# Redesigning a minibinder for an Oligoflexus helix-turn-helix regulator

Target sequence: MKPDVKVPIAAFSKKYNLSPREQDVLRLMIDRVVNAEDISQKLGISQNTVRIHVKNINNKVGARSKTEILSAFIDFLESYYERILSGGAQEPHQVPT

Starting binder sequence: QEQEEEAEEFLEMFSGNPEERMEEYRAYMRQLSQMRQSVLEHYRRRAESATDPEEAARIESIIQILENIFATLEAFLEAARRALA

The two are predicted to dock like this:
Amino acid sequence: MKPDVKVPIAAFSKKYNLSPREQDVLRLMIDRVVNAEDISQKLGISQNTVRIHVKNINNKVGARSKTEILSAFIDFLESYYERILSGGAQEPHQVPT
Amino acid sequence: QEQEEEAEEFLEMFSGNPEERMEEYRAYMRQLSQMRQSVLEHYRRRAESATDPEEAARIESIIQILENIFATLEAFLEAARRALA
């Protein structure tokens, strides 16, 4: 129906083999929750653990900072949305209403 | 204060004296600005040529998502500019 960011976050996470917690951190950054204190509070983990997750995302994506993680995600989104617009939603299985 | 942490993280990507780091920052800002303009213009042109209202609505949603992410990037980079100044 209408594009959102949740499906491409999952697809990006699969492409780069992000763990579920790393995916949670990415989602928060996309929702503009970007500092370690706020992320740590929302996930119920320490700020140090948040920084470790960000470091791991950096390593997996080939990025050096949160800014570069988000730039890589924008690049991924361009390809993702282009497929949606060019072919429509061609999913392997659709849930019946 | 949290913006200072993000600025420090970003600036650690660069080495050199403050003038060299400011030049790298400016180059990165130019690339980001070009990326933003190119990406958003592409989808705005697609929206202009769309005849199906559902397609136009999908493209508008894509533009909104991209603008929000660019706004987050710009906030990080503004904090870095202040740290360099």
């Amino acid at each position: 129906m209408k594009p959102d960011v949740k499906v491409p976050i999952a697809a990006f996470s699969k492409k780069y083999n992000l763990s579920p917690r790393e995916q949670d951190v990415l989602r928060l950054m996309i929702d503009r929750v970007v500092n370690a204190e706020d992320i740590s509070q929302k996930l119920g983990i320490s700020q140090n653990t948040v920084r470790i997750h960000v470091k791991n995302i950096n390593n997996k994506v080939g990025a050096r900072s949160k800014t570069e993680i988000l730039s890589a995600f924008i690049d991924f989104l361009e390809s993702y949305y282009e497929r949606i617009l060019s072919g429509g939603a061609q999913e392997p299985h659709q849930v019946p209403t | 204060q949290e913006q200072e942490e993000e600025a420090e993280e970003f600036l650690e990507m660069f080495s050199g004296n403050p003038e060299e780091r400011m030049e790298e920052y400016r180059a990165y800002m130019r690339q980001l600005s070009q990326m933003r303009q190119s990406v958003l213009e592409h989808y705005r042109r697609r929206a202009e040529s769309a005849t199906d209202p559902e397609e136009a609505a999908r493209i508008e949603s894509i533009i909104q998502i991209l603008e929000n992410i660019f706004a987050t990037l710009e906030a990080f980079l503004e904090a870095a500019r202040r740290a360099l100044a």

The target was a helix-turn-helix transcriptional regulator from Oligoflexus, possibly a single domain of it. The 85-residue binder met it with three helices. Helix 1 lay by the target's basic Arg51 and Lys66, and helix 2 ran along target Ile74, Glu78, Glu82 and Leu85. Helix 3 covered a largely nonpolar stretch from target Pro3 to Val34 and Leu70.

All structures and binding outcomes here were computed, not measured. Each mutant was made from and compared with the working design, the best so far, and its changes were dropped unless noted as kept.

## Glu6 to Leu, Tyr28 to Glu, Ser61 to Lys

Binder Glu6 formed a salt bridge with target Lys66, while Tyr28 rested on target Thr67 and Ser61 on target Pro3. According to the structural model, changing them to Leu, Glu and Lys decreased binding. Leu6 met target Val34 instead, Glu28 had no stable partner, and Lys61 only grazed Pro3. Any of these lost contacts could have been responsible.

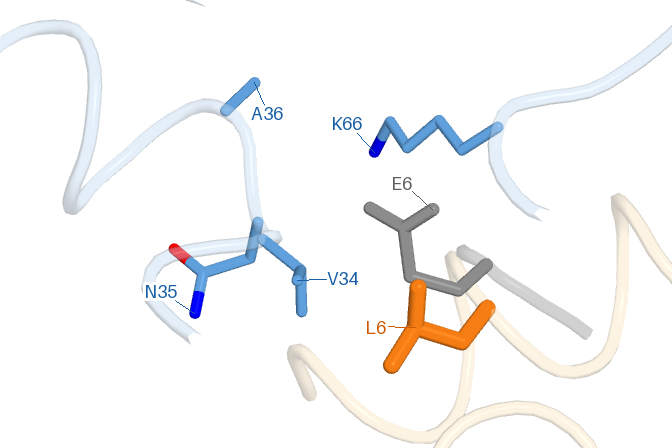
Glu6 to Leu, with the old side chain gray, the new one orange, and target Val34, Asn35, Ala36 and Lys66 blue. These views use one predicted model apiece and draw its polar contacts as dashes; the text follows the consensus of the predictions, so the two can differ.

## Phe70 to Leu

Binder Phe70, in helix 3, lay against target Ile74. The short version for Leu here: likely worse binding. Leu70 still reached Ile74, though the smaller side chain may have covered it less well. Binder residues 58, 61 and 62 also lost contact with target Pro3.

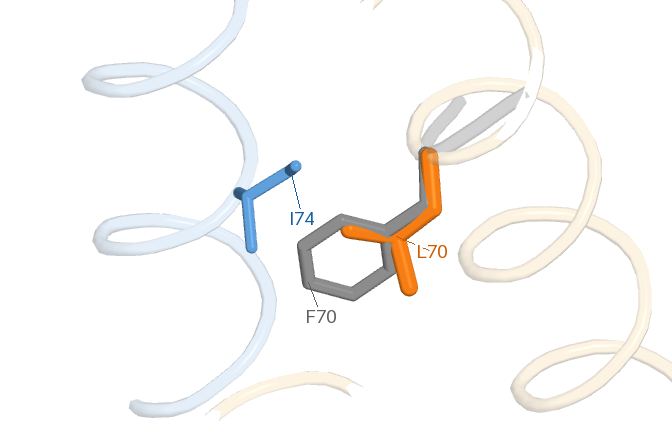
Phe70 to Leu beside target Ile74.

## Tyr43 to His

Binder Tyr43, in helix 2, hydrogen-bonded to the backbone of target Glu78 and touched Leu85. Following the change to His, predicted binding was reduced. His43 could not be placed reliably, so the contacts left the cause open.

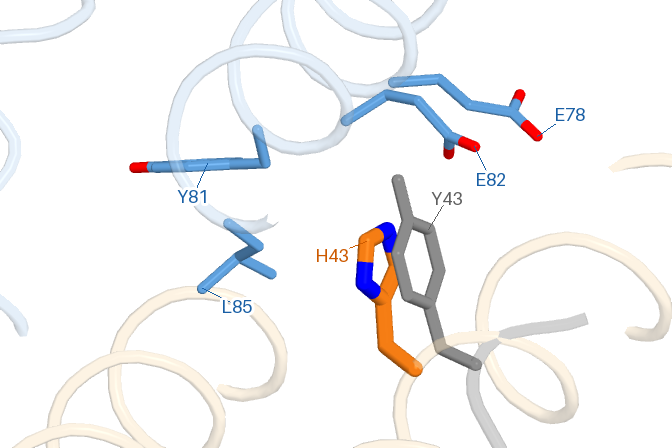
Tyr43 to His with target Glu78, Tyr81, Glu82 and Leu85.

## Arg58 to Phe

Binder Arg58, in helix 3, touched only target Pro3. With Phe introduced, the predicted affinity rose sharply, and the change was kept. The ring contacted target Met1, Lys2, Pro3, Ile84 and Leu85. It probably filled a nonpolar niche between the target's N-terminus and last helix that had suited a charged side chain poorly.

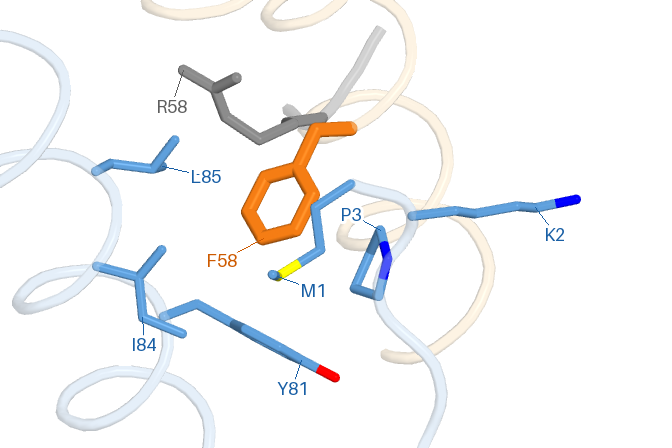
Arg58 to Phe among target Met1, Lys2, Pro3, Tyr81, Ile84 and Leu85.

## Asn68 to Lys

Binder Asn68, in helix 3, lay against target Arg32 and hydrogen-bonded to it. With Lys in place, modelled binding rose, and this mutant became the working design. Lys68 still touched Arg32 but lost the bond, while binder Glu5 gained one to the backbone of target Ala36. Attraction to nearby target Asp31 may have helped, although no salt bridge appeared in this mutant.

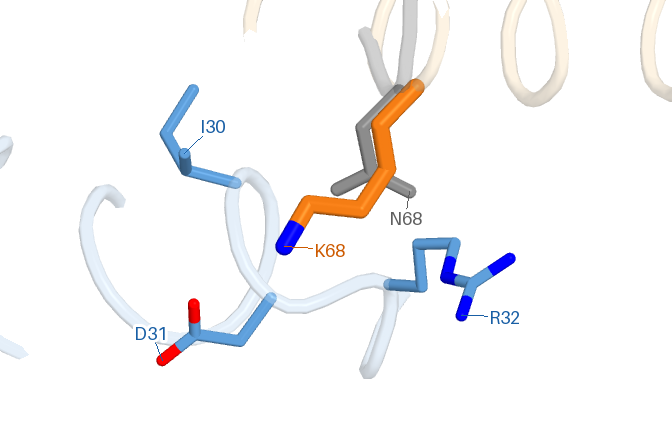
Asn68 to Lys near target Ile30, Asp31 and Arg32.

## Arg46 to Lys, Ser61 to Tyr, Leu73 to Met

Binder Arg46 paired with target Glu82 and leaned on Leu85. Ser61 touched target Pro3, and Leu73 sat on target Thr67 and Leu70. The mutant carrying Lys, Tyr and Met there was predicted to be affinity-lowering. Lys46 kept the salt bridge but lost Leu85, while Tyr61 added target Lys2 and Met73 added target Ser71. The extra contacts apparently did not mean a better fit, though no single change could be blamed.

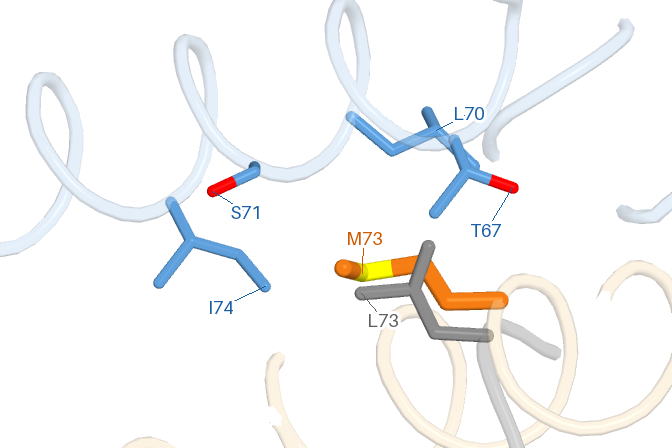
Leu73 to Met with target Thr67, Leu70, Ser71 and Ile74.

## Glu5 to Lys, Ile65 to Val, Lys68 to Glu

Binder Glu5 bonded to the backbone of target Ala36, Ile65 covered target Pro3 and Val5, and Lys68 touched target Arg32. According to the model, substituting Lys, Val and Glu greatly decreased binding. Lys5 put a positive charge near target Arg51, Val65 kept its partners, and Glu68 hardly reached Arg32. Repulsion at position 5 was a plausible contributor, but was not tested alone.

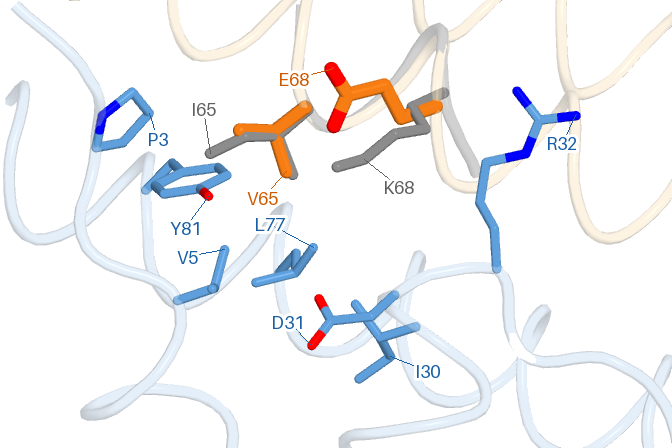
Ile65 to Val and Lys68 to Glu with target Pro3, Val5, Asp31, Arg32 and Tyr81.

## Ile65 to Gln

Binder Ile65, in helix 3, made nonpolar contact with target Pro3 and Val5. In short, Gln here likely meant worse binding. Gln65 retained both contacts and hydrogen-bonded to target Tyr81, but binder Glu5, Glu6 and Phe76 lost contacts elsewhere. The new bond may not have repaid those losses and the cost of partly burying an amide.

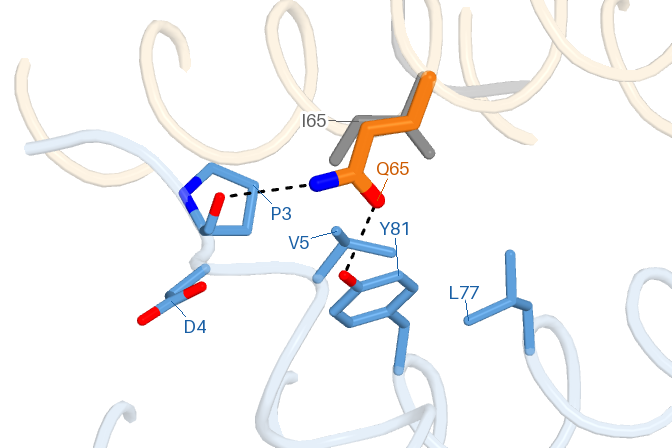
Ile65 to Gln with target Pro3, Asp4, Val5, Leu77 and Tyr81.

## Glu2 to Arg, Ile65 to Gln, Thr72 to Ile

Binder Glu2, in the opening loop, had no stable partner. Ile65 touched target Pro3 and Val5, and Thr72 touched target Leu70. Following the changes to Arg, Gln and Ile, predicted binding was enhanced, and all three were kept.

Arg2 only brushed target Asn35. Gln65 hydrogen-bonded to target Tyr81 and the Pro3 backbone, and Ile72 spread across target Ile30, Arg32 and Leu70. Since Gln65 alone had fared worse, the wider nonpolar contact of Ile72 was an attractive explanation, but the changes may have acted together.

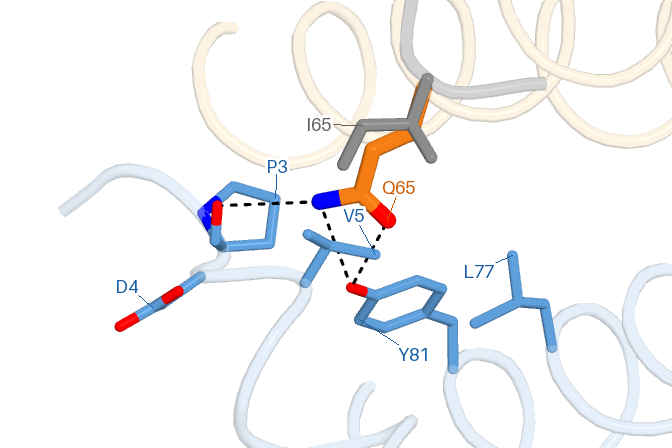
Ile65 to Gln beside target Pro3, Val5 and Tyr81.

## Glu6 to Arg

Binder Glu6, in helix 1, lay against target Val34 and Asn35 and formed a salt bridge with Lys66. With Arg in place, computed binding fell steeply. Arg6 made only glancing contact with Val34, and binder Gln65 lost its hold on target Tyr81. As with the earlier Leu, removing the acidic partner of Lys66 was a likely cost.

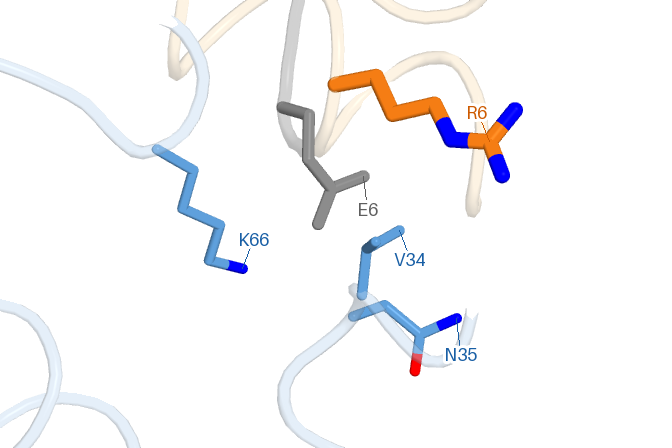
Glu6 to Arg with target Val34, Asn35 and Lys66.

## Arg46 to Met

Binder Arg46, in helix 2, combined a salt bridge to target Glu82 with packing against Leu85. The Met mutant was classed by the model as affinity-lowering. Met46 kept only the packing, whereas the earlier Lys had kept only the bridge. Arg probably suited the position because it supplied both.

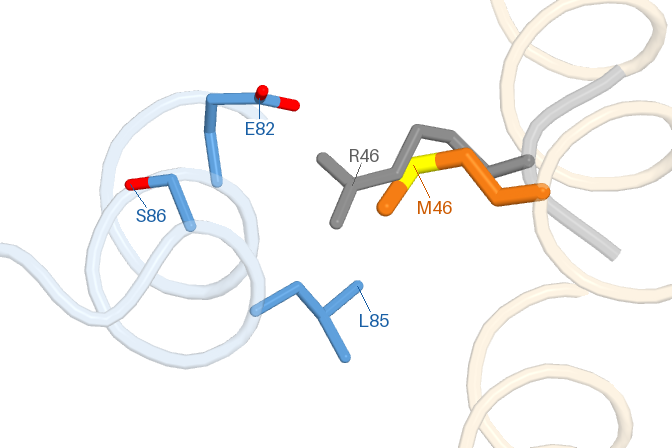
Arg46 to Met near target Glu82, Leu85 and Ser86.

## Arg2 to Lys

Binder Arg2 just reached target Asn35. According to the structural model, Lys here left binding essentially unaffected. Lys2 had no lasting contact, suggesting that this loop position contributed little. A new salt bridge between binder Lys68 and target Asp31 brought no evident gain.

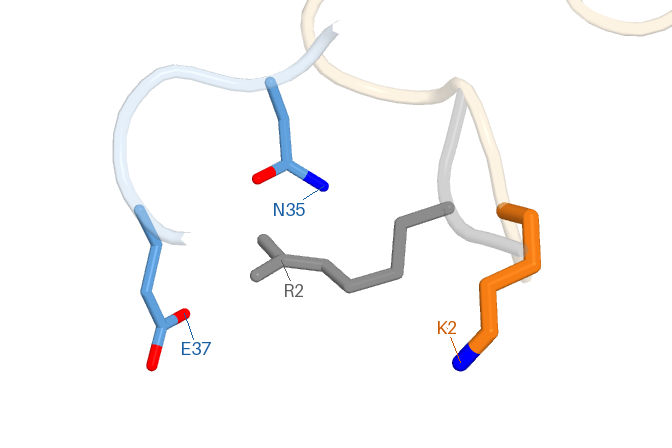
Arg2 to Lys with target Asn35 and Glu37.

## Met13 to Val

Binder Met13, in helix 1, stretched across target Arg64, Ser65 and Glu68. The short version for Val: likely worse binding. Val13 touched only Arg64, presumably because the short, branched side chain lacked the reach of Met.

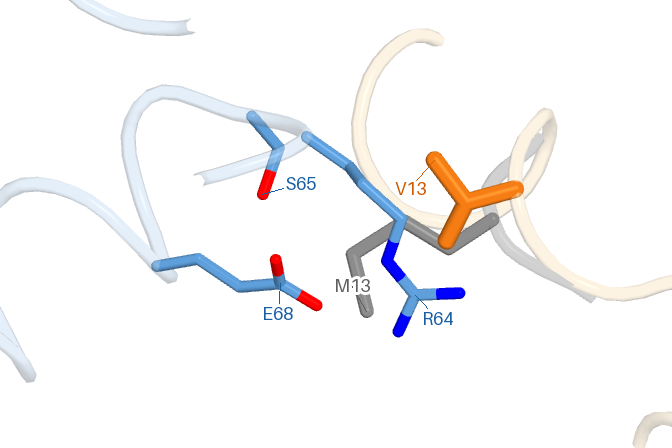
Met13 to Val beside target Arg64, Ser65 and Glu68.

## Arg2 to Lys, Glu5 to Ala, Phe76 to Tyr

Binder Arg2 brushed target Asn35, and Glu5 paired with target Arg51 and Lys66 while bonding to the Ala36 backbone. Phe76 sat among target Val34, Lys66, Thr67 and Leu70. With Lys, Ala and Tyr introduced, the predicted affinity fell sharply. Lys2 gained a salt bridge to target Asp38, but Ala5 held nothing and Tyr76 kept only Val34. Lys2 alone had been neutral, which pointed to the lost acid, the added hydroxyl, or both.

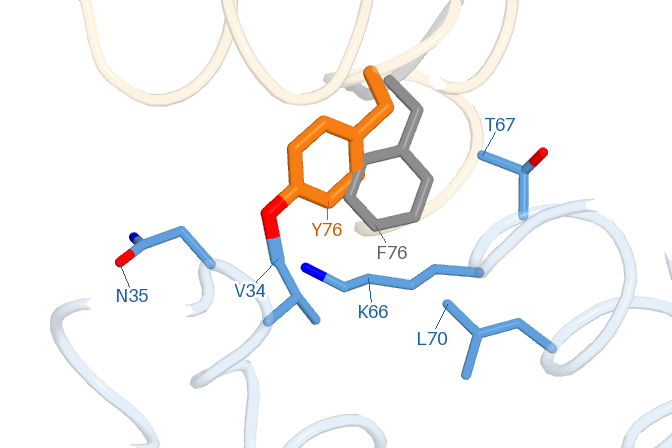
Phe76 to Tyr with target Val34, Asn35, Lys66, Thr67 and Leu70.

## Gln1 to Trp, Glu9 to Thr, Val39 to Asn

Binder Gln1 had no regular partner. Glu9 lay on target Ser65 and Lys66, bonding to the latter's backbone, and Val39 touched target Glu78. Following the changes to Trp, Thr and Asn, modelled binding was reduced. Thr9 kept only Ser65, Trp1 skimmed target Arg32, and Asn39 scarcely met target Ile74 and Glu78. Looser contact at positions 9 and 39 may have outweighed new hydrogen bonds from binder Glu6.

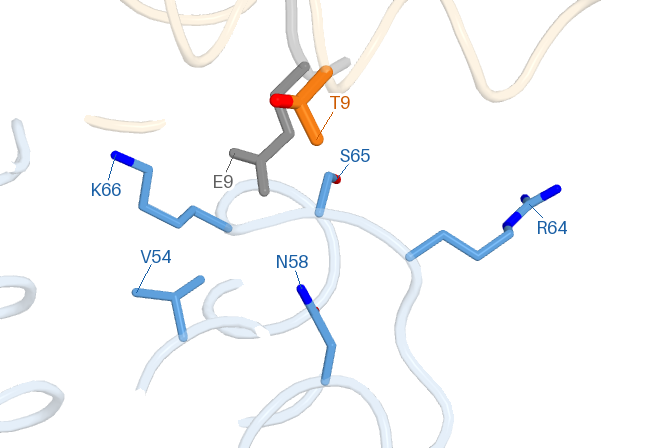
Glu9 to Thr near target Arg64, Ser65 and Lys66.

## Gln1 to Ile, Arg2 to Glu, Phe76 to Tyr

Binder Gln1 and Arg2 made little or no contact, while Phe76 rested on target Val34, Lys66, Thr67 and Leu70. With Ile, Glu and Tyr in place, predicted binding fell a long way. Neither loop residue engaged the target. Tyr76 hydrogen-bonded to the Val34 backbone but lost Thr67. Both mutants containing Tyr76 fared far worse, suggesting that the hydroxyl fitted poorly, although it was never tested alone.

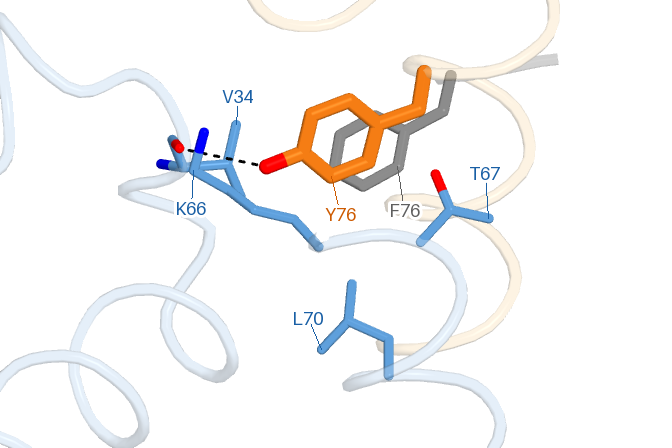
Phe76 to Tyr among target Val34, Lys66, Thr67 and Leu70.

## Tyr43 to Phe

Binder Tyr43 bonded to the backbones of target Glu78 and Glu82 and lay against Glu78 and Leu85. The Phe mutant was predicted to be affinity-preserving, and the working design retained Tyr. Phe43 lost the hydrogen bonds but kept the packing and added target Tyr81. Together with the His result, this suggested that a large nonpolar ring mattered more than the hydroxyl.

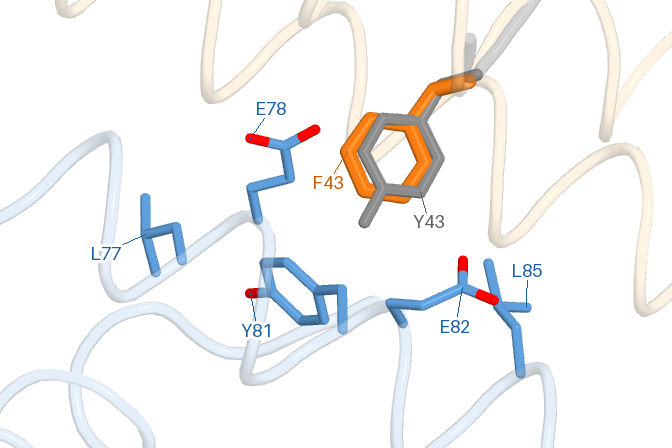
Tyr43 to Phe with target Leu77, Glu78, Tyr81, Glu82 and Leu85.

## The final design and what the predictions favored

The best design carried Glu2 to Arg, Arg58 to Phe, Ile65 to Gln, Asn68 to Lys and Thr72 to Ile. It was predicted to bind far better than the start, with a confidently modelled interface.

Final sequence: QRQEEEAEEFLEMFSGNPEERMEEYRAYMRQLSQMRQSVLEHYRRRAESATDPEEAAFIESIIQQLEKIFAILEAFLEAARRALA

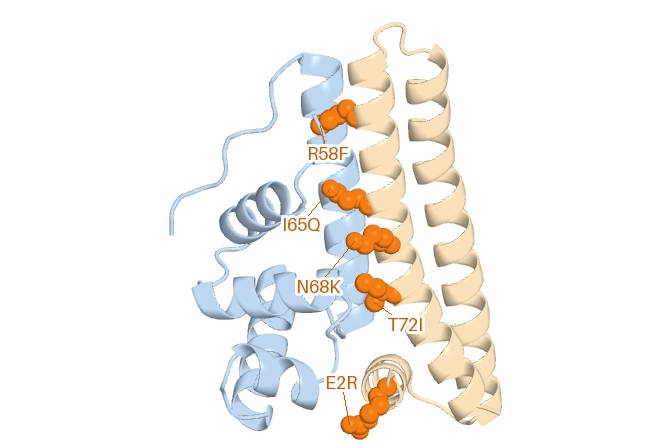
The final complex, with the target pale blue, the binder pale orange and the changed side chains as orange spheres.

On binder helix 3, the predictions favored nonpolar bulk. The clearest case was Phe58, between target Pro3, Ile84 and Leu85, and Phe70 also outdid Leu against target Ile74. Support for Ile72, Leu73 and Phe76 around target Leu70 came only from combined changes. Lys was preferred to Asn at position 68, while Gln65 was carried forward only alongside other changes.

On helix 1, they favored acids facing target Arg51 and Lys66, most clearly Glu6 and probably Glu5 and Glu9, along with the long Met13. Helix 2 did best with Tyr or Phe at position 43 and with Arg46 spanning target Glu82 and Leu85. The binder's opening loop seemed to matter little.

The predictions argued against positive charge at binder position 6 and probably 5, smaller side chains at 13, 46 and 70, His at 43 and, with less certainty, Tyr at 76.